An antibody on a bacterial protease inhibitor, design by design

The target is a subtilisin inhibitor domain-containing protein from the bacterium Actinosynnema. Proteins of this family are known for blocking subtilisin-like proteases. The binder is an antibody Fv, a heavy and a light variable domain. Both the structures and the outcomes below are computed from modelled interfaces; nothing here has been measured at the bench.

Target sequence: MHAKATGLLTALVVAGVVLTPQASAAEATWTDVELMVVHDHGSAVKARLICPPTEESTHPDSQAACAALDAVAGDLDALPVDDQAQCTYEWMPLTASATGMINGTSVQWERQYPNQCVLDSTTGVVFAVEASQPA
Starting binder, heavy then light: VH: QVQLVQSGAEVKKPGSSVKVSCKASGGPFSNRRYSWVRQAPGQGLEWMGSINAYNGKTNYAQKFQGRVTITADESTSTAYMELSSLRSEDTAVYYCARNFHFELDHWGQGTLVTVSS VL: DIQMTQSPSSVSASVGDRVTITCRASQGIDHALNWYQQKPGKAPKLLIYAALILESGVPSRFSGSGSGTDFTLTISSLQPEDFATYYCQQHYSSYTFGQGTKVEIK

Modelled complex:
């Protein structure tokens, strides 16, 4: 089914346009990213998030996490903040990171937080890689 | 890449109101919170309040409660701050800023409001 | 309201100097404190959040320390672009800024 796209490539500009993922919406939305939370004392939790979810996705709630990322067009800095959260700023630091692909775009993202409550209130289900284990 | 562009300077009489706009570009608008901070000439910074553009919820500094109204218009990606019953002490540069968490990580260029009496 | 008191109100320093600025809260605020830099005619710029964490893209010569009521911003080796006014800001209850500390060329 891929042979038809190469038959139209008579110019370099046409080849670039033909190679765009306009033919498959699923590939345009593909996400495969490693999410990690590293605590101050060095322990770490990680999950692989695949969107649309597959069995290889190890995130505790891949469907909800994928929906949350889609709502912000894959921009981790745009995740909604729960401004009703009553977090103390007790210093129990942790670092969240995302490495891989979000919506077909390479990502290398990292941010430190003063504690779990602040992380949870700013990233929601996306970095709930331990606390959202299925009941 | 987020940019906050504010409306132009204004000159107002005591007792009137002013409404300053803050247009956001370079990212989603409605999943953000926006704060307003003012600075009187030669003075420090003073937080006035904020709005969560996601749900329309506002928080106001007690000093401005009853005089300030902060709104957001998703269709134009614009936050607004309206200050009523203006006095000469309200002469200041008014900034809008985006909240990331509880920090203000992107700021508009500021809008000078002069209240002459 | 939580009052934030900065000291000194100004400091005269040379390029390469170590500069320290302190901020005191009228009650305990844990680590709910941010630091901003403002140059004349410009909007403030975030430097440090949660008292201790350097904002992305801010030079490593800036650092924050403290918790509770007493906080410090340190510039380990002052550069020409660091002459500015610095503000602390608490967010433990509402938002309150310190009055600012102006760092001037000697």

Residues are numbered straight along each chain as shown, not by an antibody scheme.

The site on the target combines helix residues (Ala71 to Ala78, Val118 to Thr122), a strand (Arg111 to Tyr113) and a long loop running from Leu79 to Trp91. Its chemistry is mixed: greasy spots at Val72, Ala78, Val81 and Val118, acids at Asp77, Asp82 and Asp83, exposed aromatics at Tyr89 and Trp91, and a positive charge at Arg111. In the starting model the heavy chain covers the helix and the acidic loop, while the light chain covers Tyr89, Trp91 and the strand. Glu103 of the heavy chain and Glu55 of the light chain both form salt bridges with Arg111. This is the first baseline.

Light Leu52, in CDR-L2, rests against the target's Trp91. Does Leu52 to His make this antibody a better binder? No, a worse one, by prediction. His52 still sits against Trp91, and heavy His101 even picks up Val118, so the contacts don't explain the drop. One possibility is that a polar ring suits this greasy neighbor less well than leucine. The baseline stays as it was.

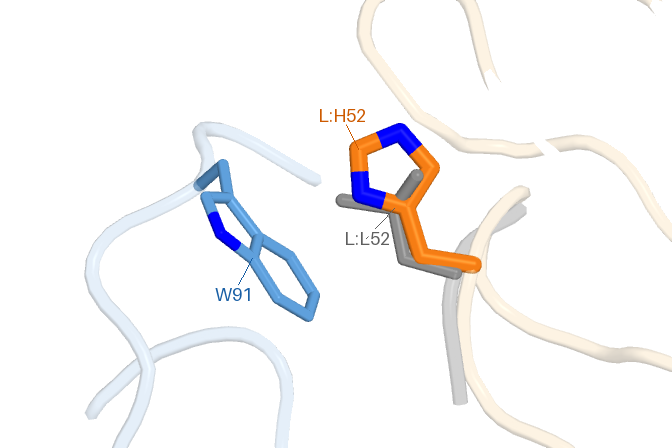
Light Leu52 to His beside the target's Trp91, with the old side chain in gray, the new one in orange and the target in blue. Dashes in these pictures mark polar contacts in a single prediction; a bond that most other predictions lack is treated as absent in the text.

Heavy Asn52, in CDR-H2, hydrogen-bonds to the target's Asp83. Suppose Asn52 to Ser were present. Would the antibody become a poorer binder? Yes, a poorer one is predicted. Ser52 makes only slight contact with Asp83, and the hydrogen bond is gone. Serine is shorter, which probably leaves it less able to reach the acid. The change is dropped.

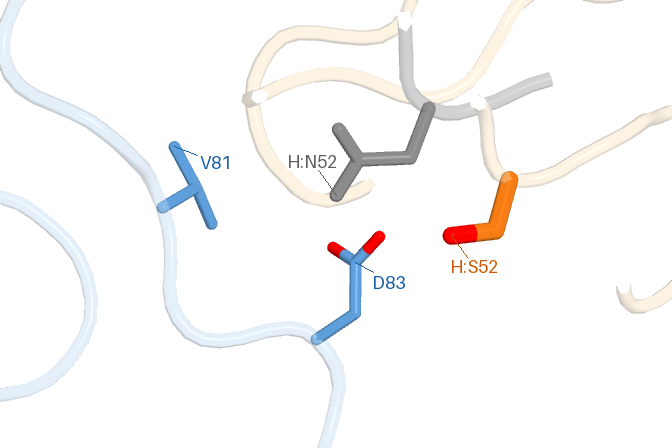
Heavy Asn52 to Ser, with the target's Val81 and Asp83.

Light Tyr49 is a framework residue, but it touches the target: it lies against Arg111 and its side chain hydrogen-bonds to the backbone of Gln112. Would Tyr49 to Leu hurt how the antibody sticks? Yes, it's predicted to hurt. The model can't place Leu49 with any confidence. Leucine has neither the ring nor the hydroxyl, so it likely can't replace either contact. The baseline is unchanged.

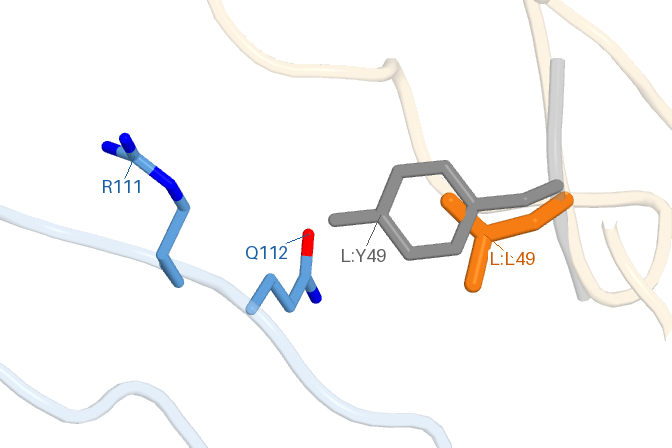
Light Tyr49 to Leu, with the target's Arg111 and Gln112.

The next design makes three changes at once: heavy Arg33 to Asn, light Asp30 to Val and light His91 to Gln. Arg33 sits against the target's Asp83, while Asp30 and His91 both lie against Tyr89. Is this variant an upgrade or a downgrade for binding? A downgrade, and a large one by prediction. None of the three new side chains settles into a reliable position. Losing a positive charge beside Asp83 may well matter, but the changes came together, so the blame can't be divided. None is kept.

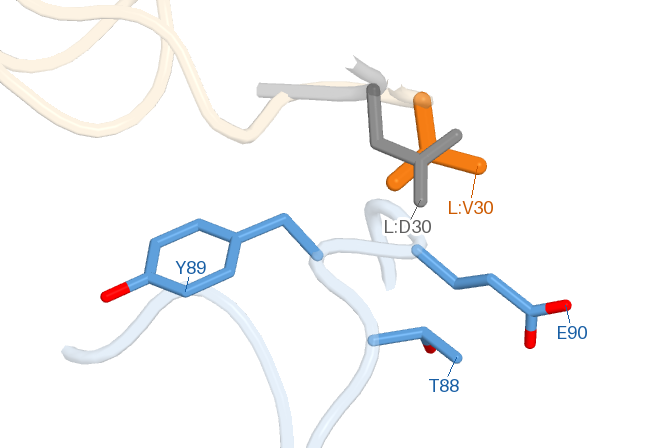
Light Asp30 to Val, with the target's Thr88, Tyr89 and Glu90.

Back to light Tyr49, with its contacts to Arg111 and the backbone of Gln112. This time the ring stays and only the hydroxyl goes. I'm worried Tyr49 to Phe might wreck binding. Should I be? Yes, binding is predicted to worsen. Phe49 only grazes Arg111 and Gln112. Since the hydroxyl is the sole difference, its hydrogen bond probably earns its place. Tyrosine stays in the baseline.

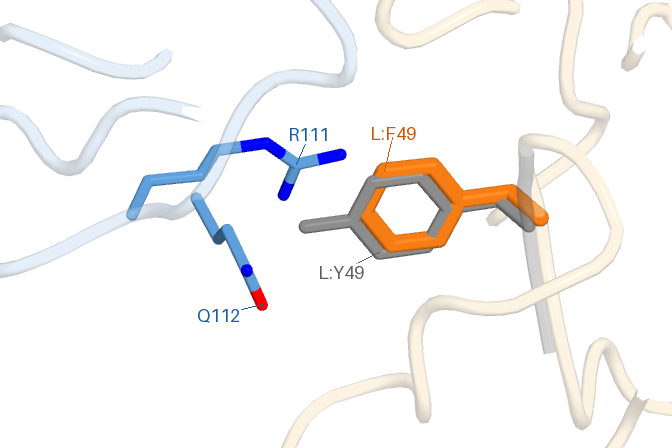
Light Tyr49 to Phe, with the target's Arg111 and Gln112.

Another triple follows, all in the heavy chain: Pro28 to Phe, Asn52 to Ser and Phe100 to Asn. Pro28 just brushes the target's Val72, Asn52 hydrogen-bonds to Asp83, and Phe100 rests against Asp77 and Arg111. Do these changes make a better binder? Yes, a far better one is predicted. Phe28 now covers Val72 and Ala78, and the backbone of heavy Asn31 pairs with that of Val81. Ser52 and Asn100 touch the target only lightly. A large greasy ring over a greasy patch is a plausible source of the gain, though this design can't separate the three. All of them go into the new baseline.

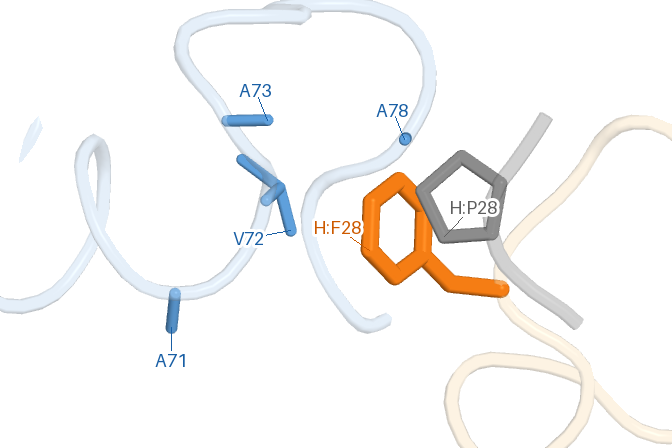
Heavy Pro28 to Phe, with the target's Ala71, Val72, Ala73 and Ala78.

Light Ala50, in CDR-L2, nestles against the target's Tyr89 and Pro114. Suppose it were Trp instead. Would this become a poorer binder? Yes, a much poorer one, the model expects. Trp50 keeps both contacts and adds Val118, but heavy His101 and Phe102 lose their hold on Tyr89. The likely problem is bulk, with the big side chain crowding out its neighbors. Alanine stays.

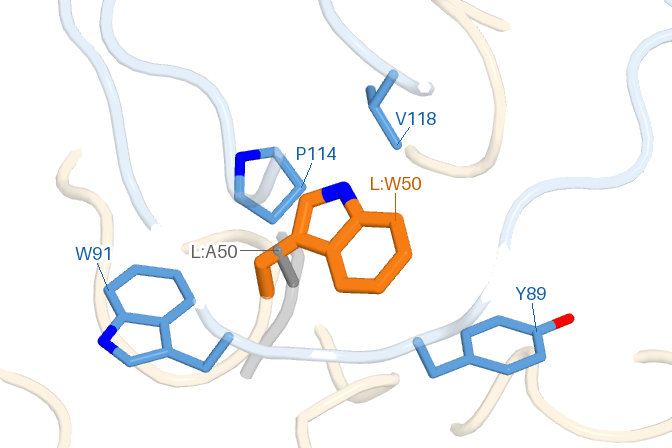
Light Ala50 to Trp, with the target's Tyr89, Trp91, Pro114 and Val118.

Now three more heavy-chain changes: Arg32 to Asn, Tyr54 to Phe and His101 to Glu. In the current baseline Arg32 hydrogen-bonds to the backbone of the target's Asp77 and Leu79 and lies along Val81. Tyr54 hydrogen-bonds to Asp83. His101 touches Val81 and Tyr89, with hydrogen bonds to Tyr89 and Ser121. Would this set hurt binding? Yes, badly, by prediction. Asn32 has no lasting contact with the target, Phe54 merely leans on Asp83, and Glu101 loses Tyr89. Adding a negative charge and removing a positive one near several acids is probably unhelpful, but no single change can be singled out. The baseline holds.

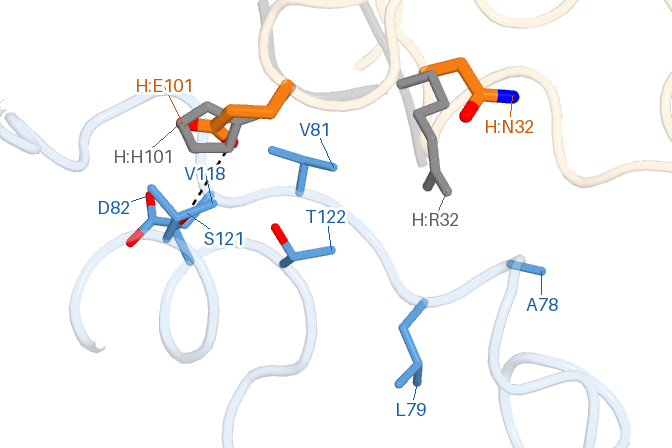
Heavy Arg32 to Asn and His101 to Glu, with target residues including Ala78, Leu79, Val81, Asp82, Val118 and Ser121.

Light His31, in CDR-L1, hydrogen-bonds to the backbone of the target's Tyr89 through both its side chain and its own backbone, and it rests against Tyr89 and Trp91. For binding, is His31 to Tyr an upgrade or a downgrade? Neither; it's predicted to be a sideways move. Tyr31 keeps only Trp91, but light His91 and Tyr92 take up contacts with Tyr89, which may make up the loss. Histidine remains in the baseline.

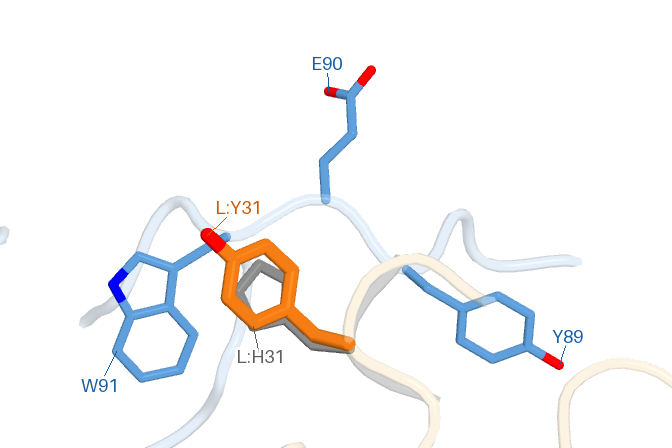
Light His31 to Tyr, with the target's Tyr89, Glu90 and Trp91.

Heavy Phe28 covers the target's Val72 and Ala78. I'm worried that Phe28 to Val might wreck binding. Should I be? Yes, binding is predicted to worsen greatly. Val28 finds no lasting contact, and nearby Asn31 loses its hydrogen bonds to Ala78 and Val81. Valine is greasy too, so size, or the aromatic ring, is probably what counts. Phenylalanine stays, and this single change supports its importance in the earlier triple.

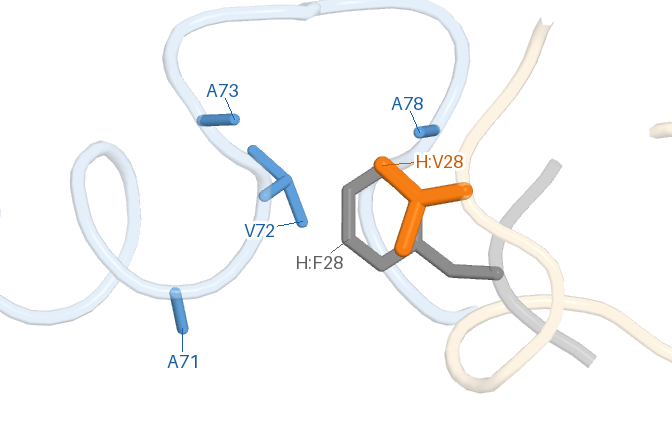
Heavy Phe28 to Val, with the target's Ala71, Val72, Ala73 and Ala78.

Heavy Asn100, in CDR-H3, only skims the target's Val81. Does Asn100 to Trp make a better binder? No, it's predicted to be no different. Trp100 lies against Arg111 and His101 reaches Thr122, but the backbone pairing between Asn31 and Val81 disappears. The gains and losses may simply cancel. Asparagine is kept.

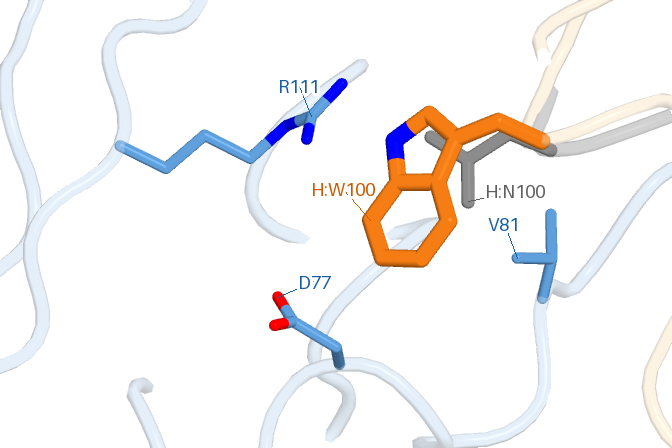
Heavy Asn100 to Trp, with the target's Asp77, Val81 and Arg111.

Heavy His101 touches Val81 and Tyr89 and hydrogen-bonds to Tyr89 and Ser121. Suppose it were Phe. Would the antibody become a poorer binder of the target? No, a better one, according to the prediction. Phe101 gives up the hydrogen bonds and settles among Val81, Ala85, Cys87, Val118 and Ser121. An uncharged, greasy ring probably suits these mostly nonpolar neighbors. Some light-chain contacts with Tyr89 are lost and others appear. Phe101 joins the baseline.

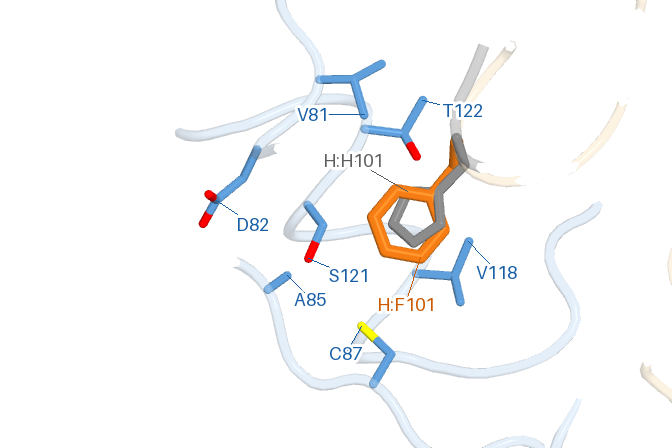
Heavy His101 to Phe, with target residues including Val81, Ala85, Cys87, Val118 and Ser121.

Heavy Arg33 now forms a salt bridge with the target's Asp83. Would Arg33 to Tyr hurt? Yes, it's predicted to. Tyr33 lies against Val81 and Asp83 and hydrogen-bonds to Asp83's backbone, yet it carries no charge to pair with the acid. That lost salt bridge is the likeliest reason. Arginine stays.

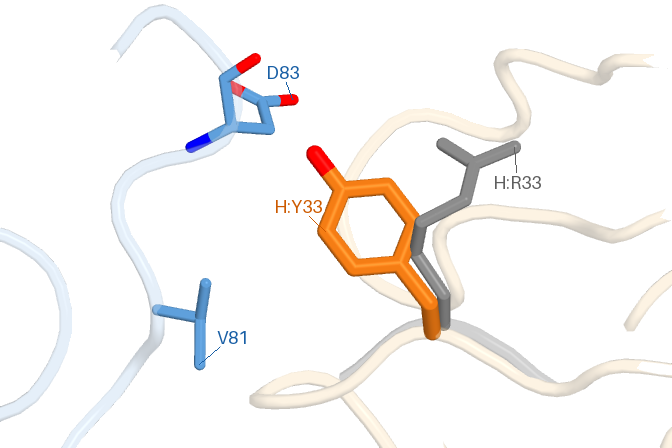
Heavy Arg33 to Tyr, with the target's Val81 and Asp83.

Heavy Gly26, at the edge of CDR-H1, has no lasting contact with the target. Is Gly26 to Arg an upgrade or a downgrade? Neither, by prediction. Arg26 doesn't engage the target either, so its charge probably has little to act on. Ser52 loses a hydrogen bond to Asp83, without a visible penalty. Glycine is kept.

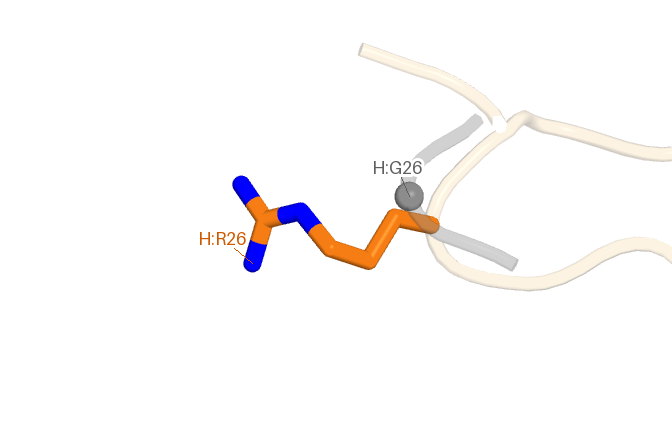
Heavy Gly26 to Arg, where no target residue is close enough to be drawn.

Light Tyr95, in CDR-L3, doesn't engage the target. I'm worried Tyr95 to Thr might disturb binding all the same. Should I be? No, it's predicted to enhance it. Thr95 makes no contact either. Elsewhere, light His31 regains its side-chain contacts with Tyr89 and heavy Phe101 reaches Tyr89, while Asn31 loses its backbone pairing with Val81. The effect must be indirect, and the contacts don't settle how it arises. Thr95 is carried forward.

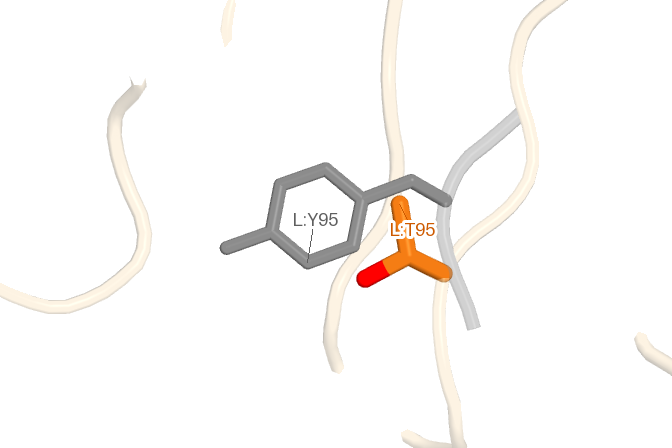
Light Tyr95 to Thr, where no target residue is close enough to be drawn.

That last baseline is the overall best, and it's predicted to bind far better than the start. It carries heavy Phe28, Ser52, Asn100 and Phe101, and light Thr95.

Final binder, heavy then light: VH: QVQLVQSGAEVKKPGSSVKVSCKASGGFFSNRRYSWVRQAPGQGLEWMGSISAYNGKTNYAQKFQGRVTITADESTSTAYMELSSLRSEDTAVYYCARNNFFELDHWGQGTLVTVSS VL: DIQMTQSPSSVSASVGDRVTITCRASQGIDHALNWYQQKPGKAPKLLIYAALILESGVPSRFSGSGSGTDFTLTISSLQPEDFATYYCQQHYSSTTFGQGTKVEIK

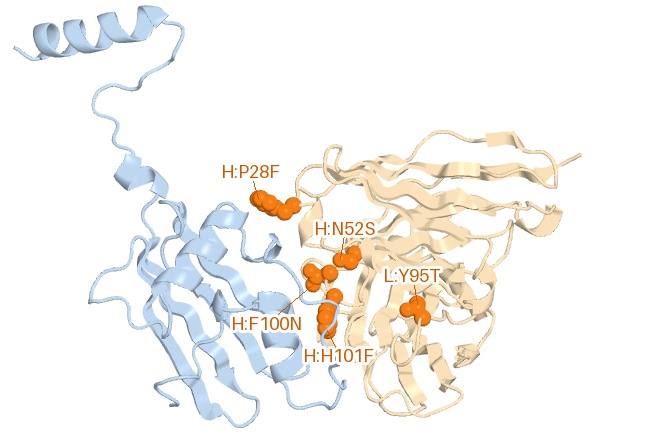
The whole final complex, target in pale blue and binder in pale orange, with the side chains that differ from the start as orange spheres.

So what does this target want from a binder? The predictions favor a large aromatic at heavy 28, over Val72 and Ala78, where valine falls well short. They favor phenylalanine over histidine at heavy 101, facing Val81 and Val118; glutamate there appeared only in a poor triple, so the case against it is suggestive. Heavy 33 should keep its arginine for Asp83, since even a well-placed tyrosine is predicted to do worse.

On the light chain, Tyr49 needs both its ring and its hydroxyl, close to Arg111 and Gln112. Position 50 should stay small, and position 52 favors leucine against Trp91. Position 31 accepts histidine or tyrosine. The glutamates facing Arg111 fit its charge, though neither was varied.

Some positions stay open. Heavy 100 tolerates asparagine or tryptophan in the improved design. Asparagine beats serine at heavy 52 in the starting design, yet the final one carries serine, and the reverse change was never tried there. The things to avoid are bulk where the light chain meets Tyr89 and Pro114, and the loss of positive charge beside Asp83.